# Minibinder mutations against a RelE/StbE family toxin

The target was a type II toxin-antitoxin system mRNA interferase toxin of the RelE/StbE family, from Planctomycetia.

Target sequence: MAKLPNSFRSRNRTTKDFRDLFARLPRRIQELTRSACVLFDADPDHPSLRHHKLDDLKKASHLPDSFSVSITMQYRAIYFVDNNGINVWYWIGTHADCDTFTGKK

Starting binder sequence: MTKEEKQKLARKEFLKAKELAFSPDIPKYLKQAKYVVENHLENLSEKDAYLLFINAYFYRMLYYDDMTEEQKEEIDDIIDKIAEQLA

Structure prediction before any mutation:
Amino acid sequence: MAKLPNSFRSRNRTTKDFRDLFARLPRRIQELTRSACVLFDADPDHPSLRHHKLDDLKKASHLPDSFSVSITMQYRAIYFVDNNGINVWYWIGTHADCDTFTGKK
Amino acid sequence: MTKEEKQKLARKEFLKAKELAFSPDIPKYLKQAKYVVENHLENLSEKDAYLLFINAYFYRMLYYDDMTEEQKEEIDDIIDKIAEQLA
């Protein structure tokens, strides 16, 4: 049984672009994303999330001051923190696409 | 209805809510999720109740900005009631 979040009023929101990307993922990955969201709010430092701030590389397409979270070994999601302290999730995709998006490849 | 029959019905109605959690049709999802919480929650397995929680929690995250104030109150109540059962 996975851990419940300390607060049931999540401070996470999604963009339309995120929802469009999410909808194209395999159903199994969509389900795992849901579990990862609950884990992120319950324990953002959990090792499986590999939660970290992204480097602002010259080739990167991501927004400055963005963070990455793993859904699985093969899928990642990205958010930034808005002026109200809300985590705004704006990208999700494969690890390979993430490397391209973040300018690592 | 026997306990076994109640559990089978609860799982059937839960599976409808699970499928609707993939839909952007906010009123339709909330109607089914509320129905399950009000009528079948006590008869769900622990695993299915936990999945119901995950799906409601994430649905809120996805569509919060598109919800009316009444829908926000409704999803919050749904989440709270599932969490009480799981506690």

All structures and binding changes described here are computational predictions, not experimental observations.

1. With binder phenylalanine 22 changed to tyrosine and tyrosine 63 to tryptophan, the candidate was predicted to outperform its parent, the starting design. In the first helix, Tyr22 still lay against target Arg27, Gln30 and Arg34, though no longer Glu31. In the third, Trp63 kept the contact with target Arg19. Aromatic rings with a polar group may suit these arginine-rich surroundings, but the contacts did not explain the gain, and binder Lys18 even lost its salt bridge to target Glu31. The candidate became the parent.

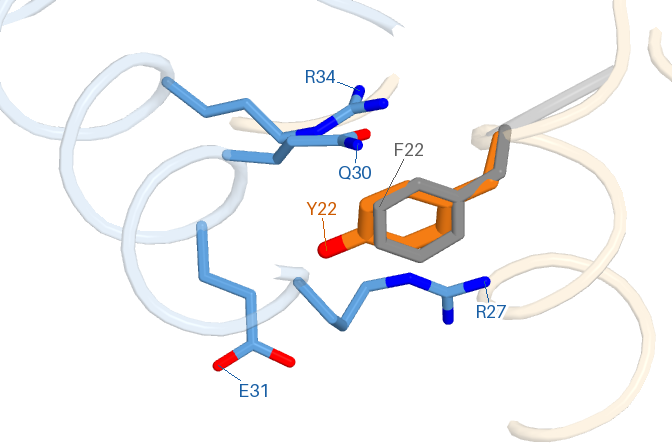
Phenylalanine 22 to tyrosine beside target Arg27, Gln30, Glu31 and Arg34, with the old side chain gray, the new one orange and target residues blue. Each close-up shows one of several predicted models, with close polar atoms joined by dashes; the discussion ignores those that don't recur across predictions.

2. Relative to the parent, glutamate 46 to aspartate with alanine 83 to valine greatly weakened the predicted association. The shorter Asp46 lost the contact with target Met1. In the fourth helix, Val83 touched target Phe8 as alanine had, but binder Phe53 and Ile79 both lost that ring. The branched valine may have crowded this hydrophobic cluster. The parent was kept.

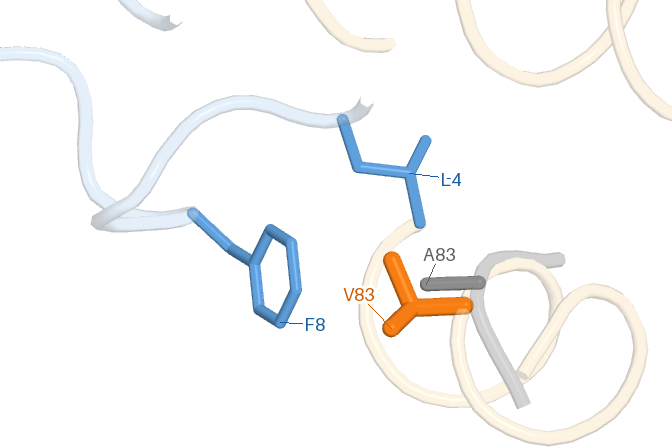
Alanine 83 to valine, near target Leu4 and Phe8.

3. Under phenylalanine 53 to tyrosine and asparagine 55 to aspartate, interaction with the target was predicted to be disfavoured. Phe53, in the third helix, had packed against target Leu4, Pro5, Phe8 and Val38. Tyr53 held only Leu4 and Pro5, suggesting that its hydroxyl fitted this nonpolar patch poorly. Asn55 had grazed target Arg34, whereas Asp55 sat near the like charge of Glu31. Neither mutation was kept.

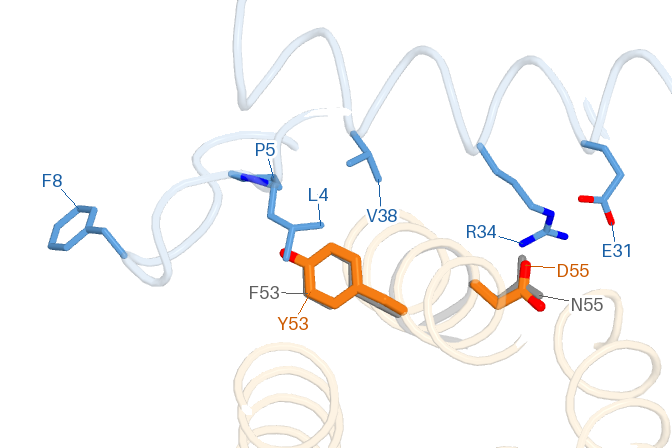
Phenylalanine 53 to tyrosine and asparagine 55 to aspartate, with target Leu4, Pro5, Phe8, Glu31, Arg34 and Val38.

4. Against isoleucine 54 to alanine with aspartate 65 to glutamate, the parent remained by far the better predicted binder. Ile54 had rested on target Arg34 and Val38, which alanine hardly reached. Glu65 preserved the salt bridge to target Arg13, although neighbouring binder Tyr64 lost its packing there. Either the shortened side chain at 54 or a disturbance around Arg13 could have been responsible.

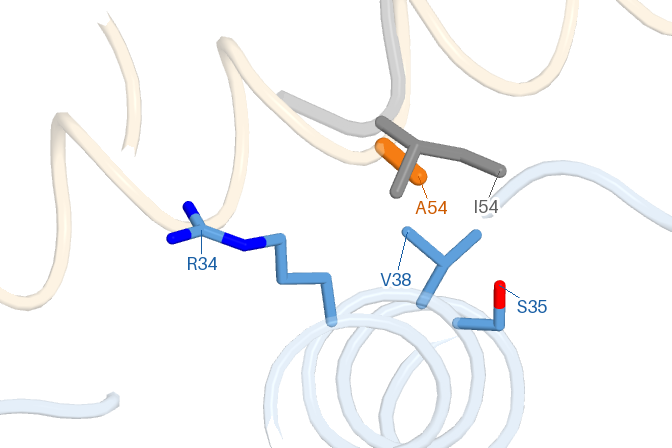
Isoleucine 54 to alanine, facing target Arg34, Ser35 and Val38.

5. Tyrosine 50 to phenylalanine with aspartate 76 to asparagine weakened the modelled association relative to the parent. Without the hydroxyl, Phe50 kept target Leu4 but lost Ala2. In the fourth helix, neutral Asn76 gave up the salt bridge to target Arg9 and only brushed it. Binder Arg60 also lost its hydrogen bond to the backbone of target Ser10. The missing charge was a plausible cause, and the parent stayed.

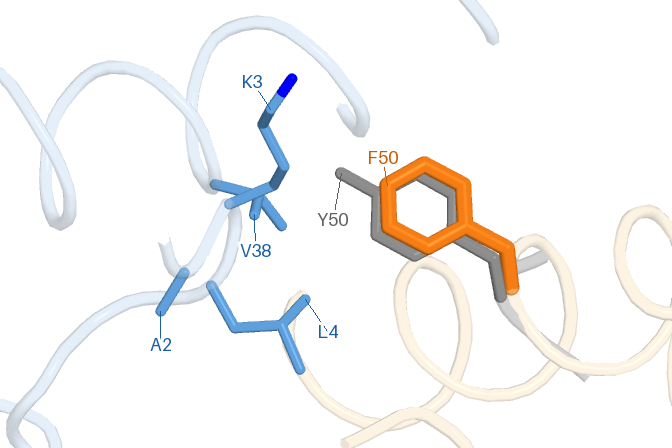
Tyrosine 50 to phenylalanine, near target Ala2, Lys3, Leu4 and Val38.

6. With tyrosine 57 to histidine and phenylalanine 58 to tyrosine, the computed interaction was strongly disfavoured, and no reliable bound arrangement emerged. In the parent, Tyr57 lay among target Pro5, Phe8, Ser10 and Val38 and hydrogen-bonded to Asp41, while Phe58 met target Phe22, Thr33, Arg34 and Cys37. Histidine may have been too short to reach Asp41, or the added hydroxyl at 58 may have lacked room. Both mutations were dropped.

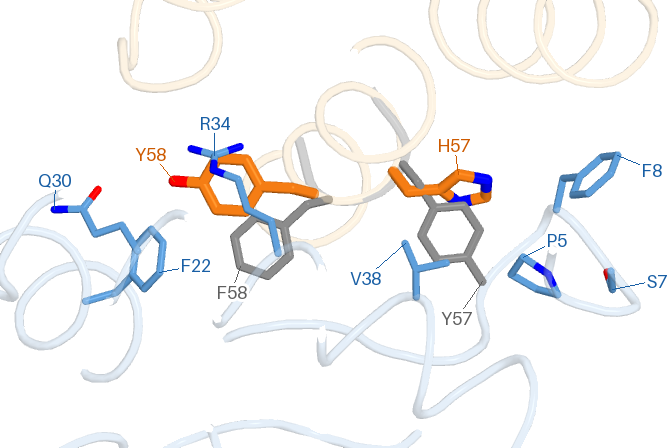
Tyrosine 57 to histidine and phenylalanine 58 to tyrosine, laid onto the parent's pose near target Pro5, Phe8, Phe22, Arg34 and Val38.

7. The candidate carrying phenylalanine 58 to methionine and methionine 61 to isoleucine was predicted to outperform the parent. Met58 kept target Arg34 and Cys37 but released Phe22 and Thr33. Met61 had touched target Asn12 and Cys37 and made a backbone hydrogen bond to Thr14, whereas Ile61 packed on Ser10 and Asn12. A flexible chain and a compact one may have fitted better together at the centre of the interface, though the contacts showed no obvious gain. This became the parent.

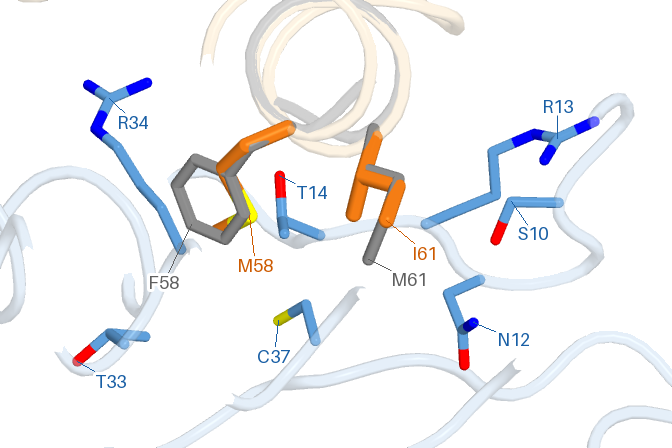
Methionine 61 to isoleucine and phenylalanine 58 to methionine, with target Ser10, Asn12, Thr14, Thr33, Arg34 and Cys37.

8. Relative to the new parent, tryptophan 63 to tyrosine with aspartate 76 to asparagine weakened the predicted association. Tyr63 still met target Arg19, and Asn76 still touched Arg9, but without the salt bridge. As in candidate 5, binder Arg60 lost its hydrogen bond to target Ser10. The repeat suggested that Asp76 helps to organise this region, although the smaller ring at 63 may also have mattered. The parent was retained.

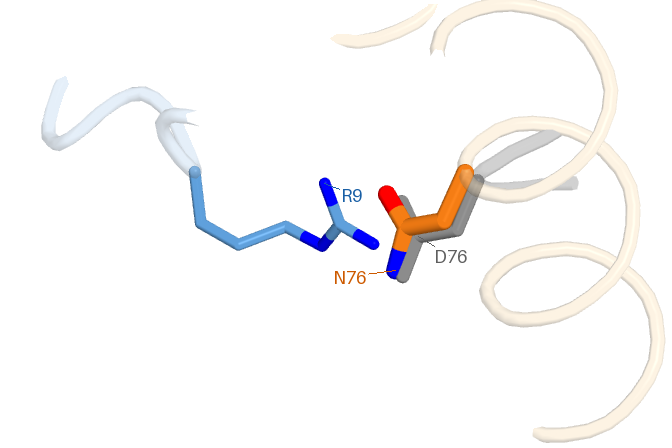
Aspartate 76 to asparagine, beside target Arg9.

9. Under isoleucine 54 to valine and leucine 62 to isoleucine, the modelled interaction was strongly disfavoured. Val54 kept target Arg34 and Val38. Leu62, late in the third helix, had made backbone hydrogen bonds to target Thr14 and Arg19 and packed on Arg19 and Phe22. Ile62 retained only the packing on Arg19, and binder Asp65 lost its salt bridge to target Arg13. Branching close to the backbone may have displaced this end of the helix. Neither mutation went forward.

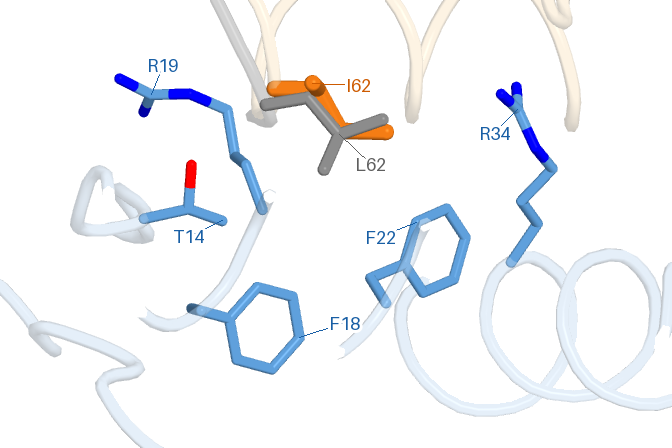
Leucine 62 to isoleucine, among target Thr14, Phe18, Arg19, Phe22 and Arg34.

10. Against glutamate 19 to methionine with arginine 60 to tryptophan, the parent remained much the better predicted binder. The candidate could not be placed on the target with confidence. Methionine could not replace the salt bridge from binder Glu19 to target Arg27. Arg60 had packed on target Arg9 and hydrogen-bonded to the Ser10 backbone despite the like charges of Arg9 and Arg13, and a rigid indole probably could not do the same.

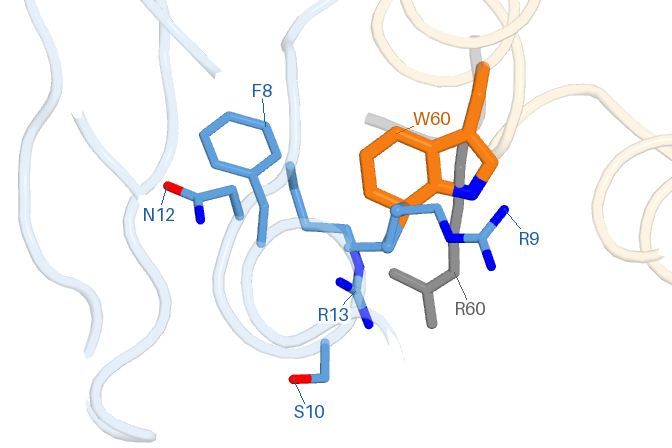
Arginine 60 to tryptophan, near target Phe8, Arg9, Ser10, Asn12 and Arg13.

11. Isoleucine 54 to lysine with asparagine 55 to aspartate strengthened the predicted association relative to the parent. Lys54 traded packing on target Arg34 and Val38 for packing and a hydrogen bond with Ser35. Asp55 again sat near target Glu31, but unlike in candidate 3 it formed a salt bridge with Arg34. Binder Tyr22 also gained a hydrogen bond to target Glu31. This helix face apparently accepted polar partners, and the lysine may have freed Arg34 for the aspartate. The candidate became the parent.

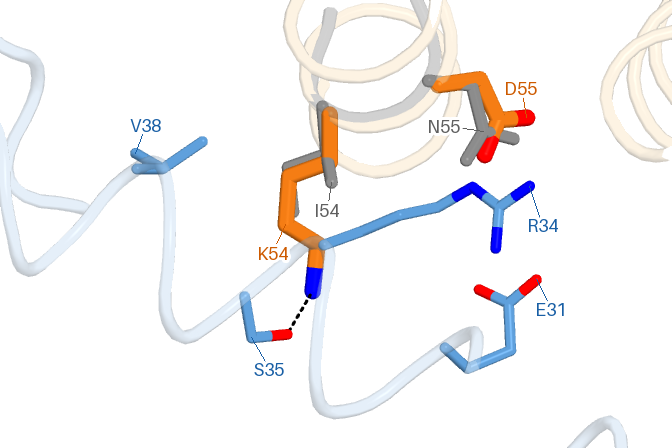
Isoleucine 54 to lysine and asparagine 55 to aspartate, with target Glu31, Arg34, Ser35 and Val38.

12. With phenylalanine 53 to leucine and isoleucine 61 to phenylalanine, interaction was predicted to be strongly disfavoured, and the bound position was uncertain. Leucine offered less surface to the target patch around Leu4 and Phe8. A ring at 61 may have been too bulky where isoleucine had fitted against target Ser10, Asn12 and Cys37. The parent was kept.

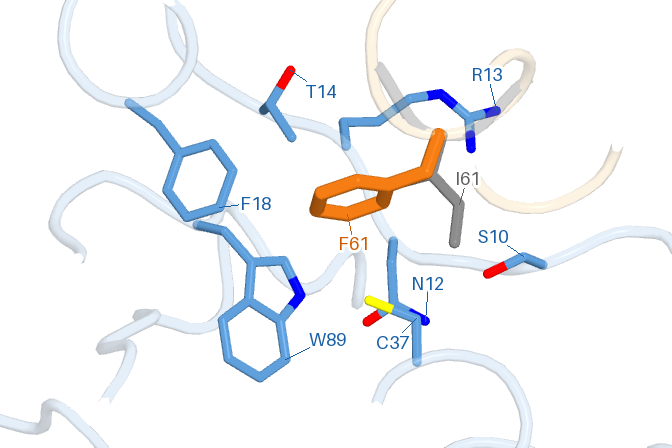
Isoleucine 61 to phenylalanine, laid onto the parent's pose near target Ser10, Asn12, Thr14, Cys37 and Trp89.

13. Compared with tyrosine 57 to arginine plus isoleucine 79 to phenylalanine, the parent was expected to bind far better. No dependable complex was obtained. Arginine might in principle pair with target Asp41, but it removed the ring that had lain on Pro5, Phe8 and Val38. Phe79 also added bulk where isoleucine had met target Phe8. Either could have upset the cluster, and both were discarded.

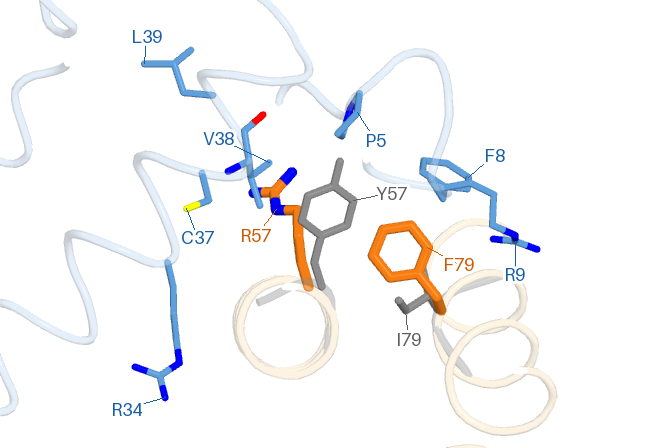
Tyrosine 57 to arginine and isoleucine 79 to phenylalanine, laid onto the parent's pose near target Pro5, Phe8, Arg9 and Val38.

14. Relative to the parent, alanine 21 to glutamate with phenylalanine 53 to leucine greatly weakened the computed association, leaving no trustworthy binding geometry. Ala21, in the first helix, had made a backbone hydrogen bond to target Arg34, which a larger side chain might disturb. Leu53 had now accompanied a large predicted loss twice, hinting that the target's nonpolar patch preferred the phenyl ring. The parent stayed.

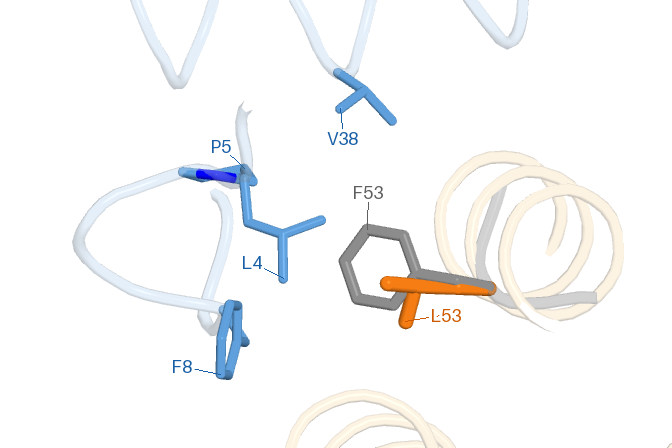
Phenylalanine 53 to leucine, laid onto the parent's pose beside target Leu4, Pro5, Phe8 and Val38.

15. Under phenylalanine 53 to serine and aspartate 65 to methionine, the predicted interaction was strongly disfavoured, and the binder had no well-defined placement. Small, polar serine presumably left target Leu4, Pro5, Phe8 and Val38 poorly covered. Methionine removed the charge that had paired with target Arg13. Neither mutation was adopted.

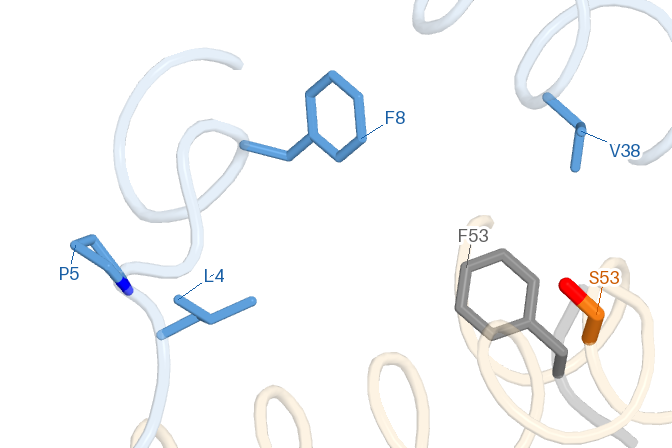
Phenylalanine 53 to serine, facing target Leu4, Pro5, Phe8 and Val38.

16. Against glutamate 19 to leucine with arginine 60 to tyrosine, the parent remained the better predicted binder by a wide margin. Leu19 lost the salt bridge to target Arg27 and found no lasting partner. Tyr60 only skimmed target Ser7, Phe8, Ser10 and Arg13, without the backbone hydrogen bond, and binder Phe53 and Tyr57 came away from Phe8. As in candidate 10, removing the like charge at 60 evidently did not make up for the lost polar contacts.

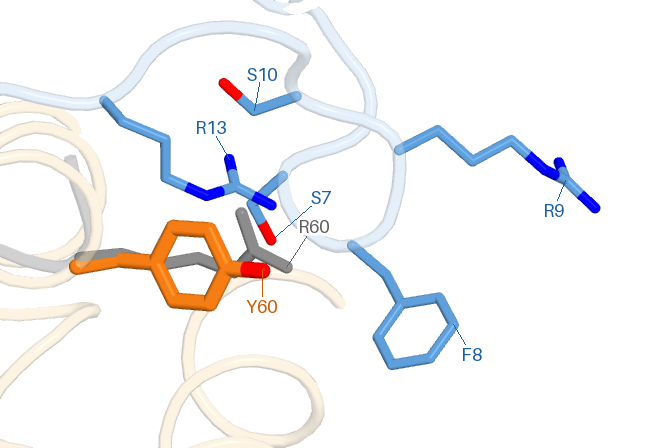
Arginine 60 to tyrosine, near target Ser7, Phe8, Arg9, Ser10 and Arg13.

17. Leucine 62 to phenylalanine with tyrosine 64 to glutamate greatly weakened the modelled association relative to the parent. Phe62 packed on target Thr14, Phe18, Arg19 and Phe22 but lacked leucine's backbone hydrogen bonds to Thr14 and Arg19. Tyr64 had lain against target Arg13, and Glu64 made no stable contact despite its complementary charge. As with Ile62, the lost backbone bonds suggested that this site needs leucine's shape. The parent was kept.

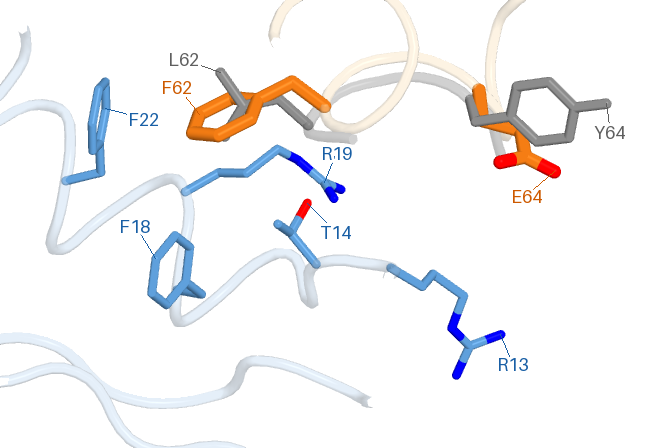
Leucine 62 to phenylalanine and tyrosine 64 to glutamate, with target Arg13, Thr14, Phe18, Arg19 and Phe22.

Candidate 11 was the best design overall, with a confidently modelled interface and far better predicted binding than the start. It carried Tyr22, Lys54, Asp55, Met58, Ile61 and Trp63.

Final binder sequence: MTKEEKQKLARKEFLKAKELAYSPDIPKYLKQAKYVVENHLENLSEKDAYLLFKDAYMYRILWYDDMTEEQKEEIDDIIDKIAEQLA

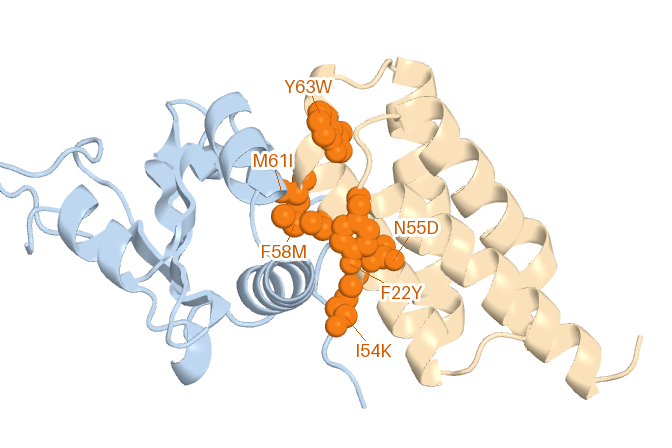
The final complex, with the target pale blue, the binder pale orange and side chains that differ from the start as orange spheres.

Mutations always came in pairs, so preferences at single positions are inferences. The predictions favoured an interface carried by the binder's third helix. Phe53 and Tyr57 covered the target patch around Pro5, Phe8 and Val38, with Tyr57 also bonding to Asp41, and Ile79 and a small Ala83 flanked Phe8. Nonaromatic hydrophobes suited the centre: Met58 and Ile61 by target Cys37, and Leu62 with its backbone bonded to target Thr14 and Arg19.

Around this core, the predictions favoured acids facing the target's arginines: Glu19 for Arg27, Asp55 for Arg34, Asp65 for Arg13, and Asp76 and Asp80 for Arg9. They also favoured Lys54 reaching target Ser35 when paired with Asp55, Arg60 bonding to the target Ser10 backbone, and aromatics at 22, 63 and 64 lying against target arginines. They argued against replacing Phe53, Tyr57 or Leu62, shortening the side chain at 54, putting rings at 60 or 61, adding bulk beside target Phe8, and neutralising the salt-bridging acids.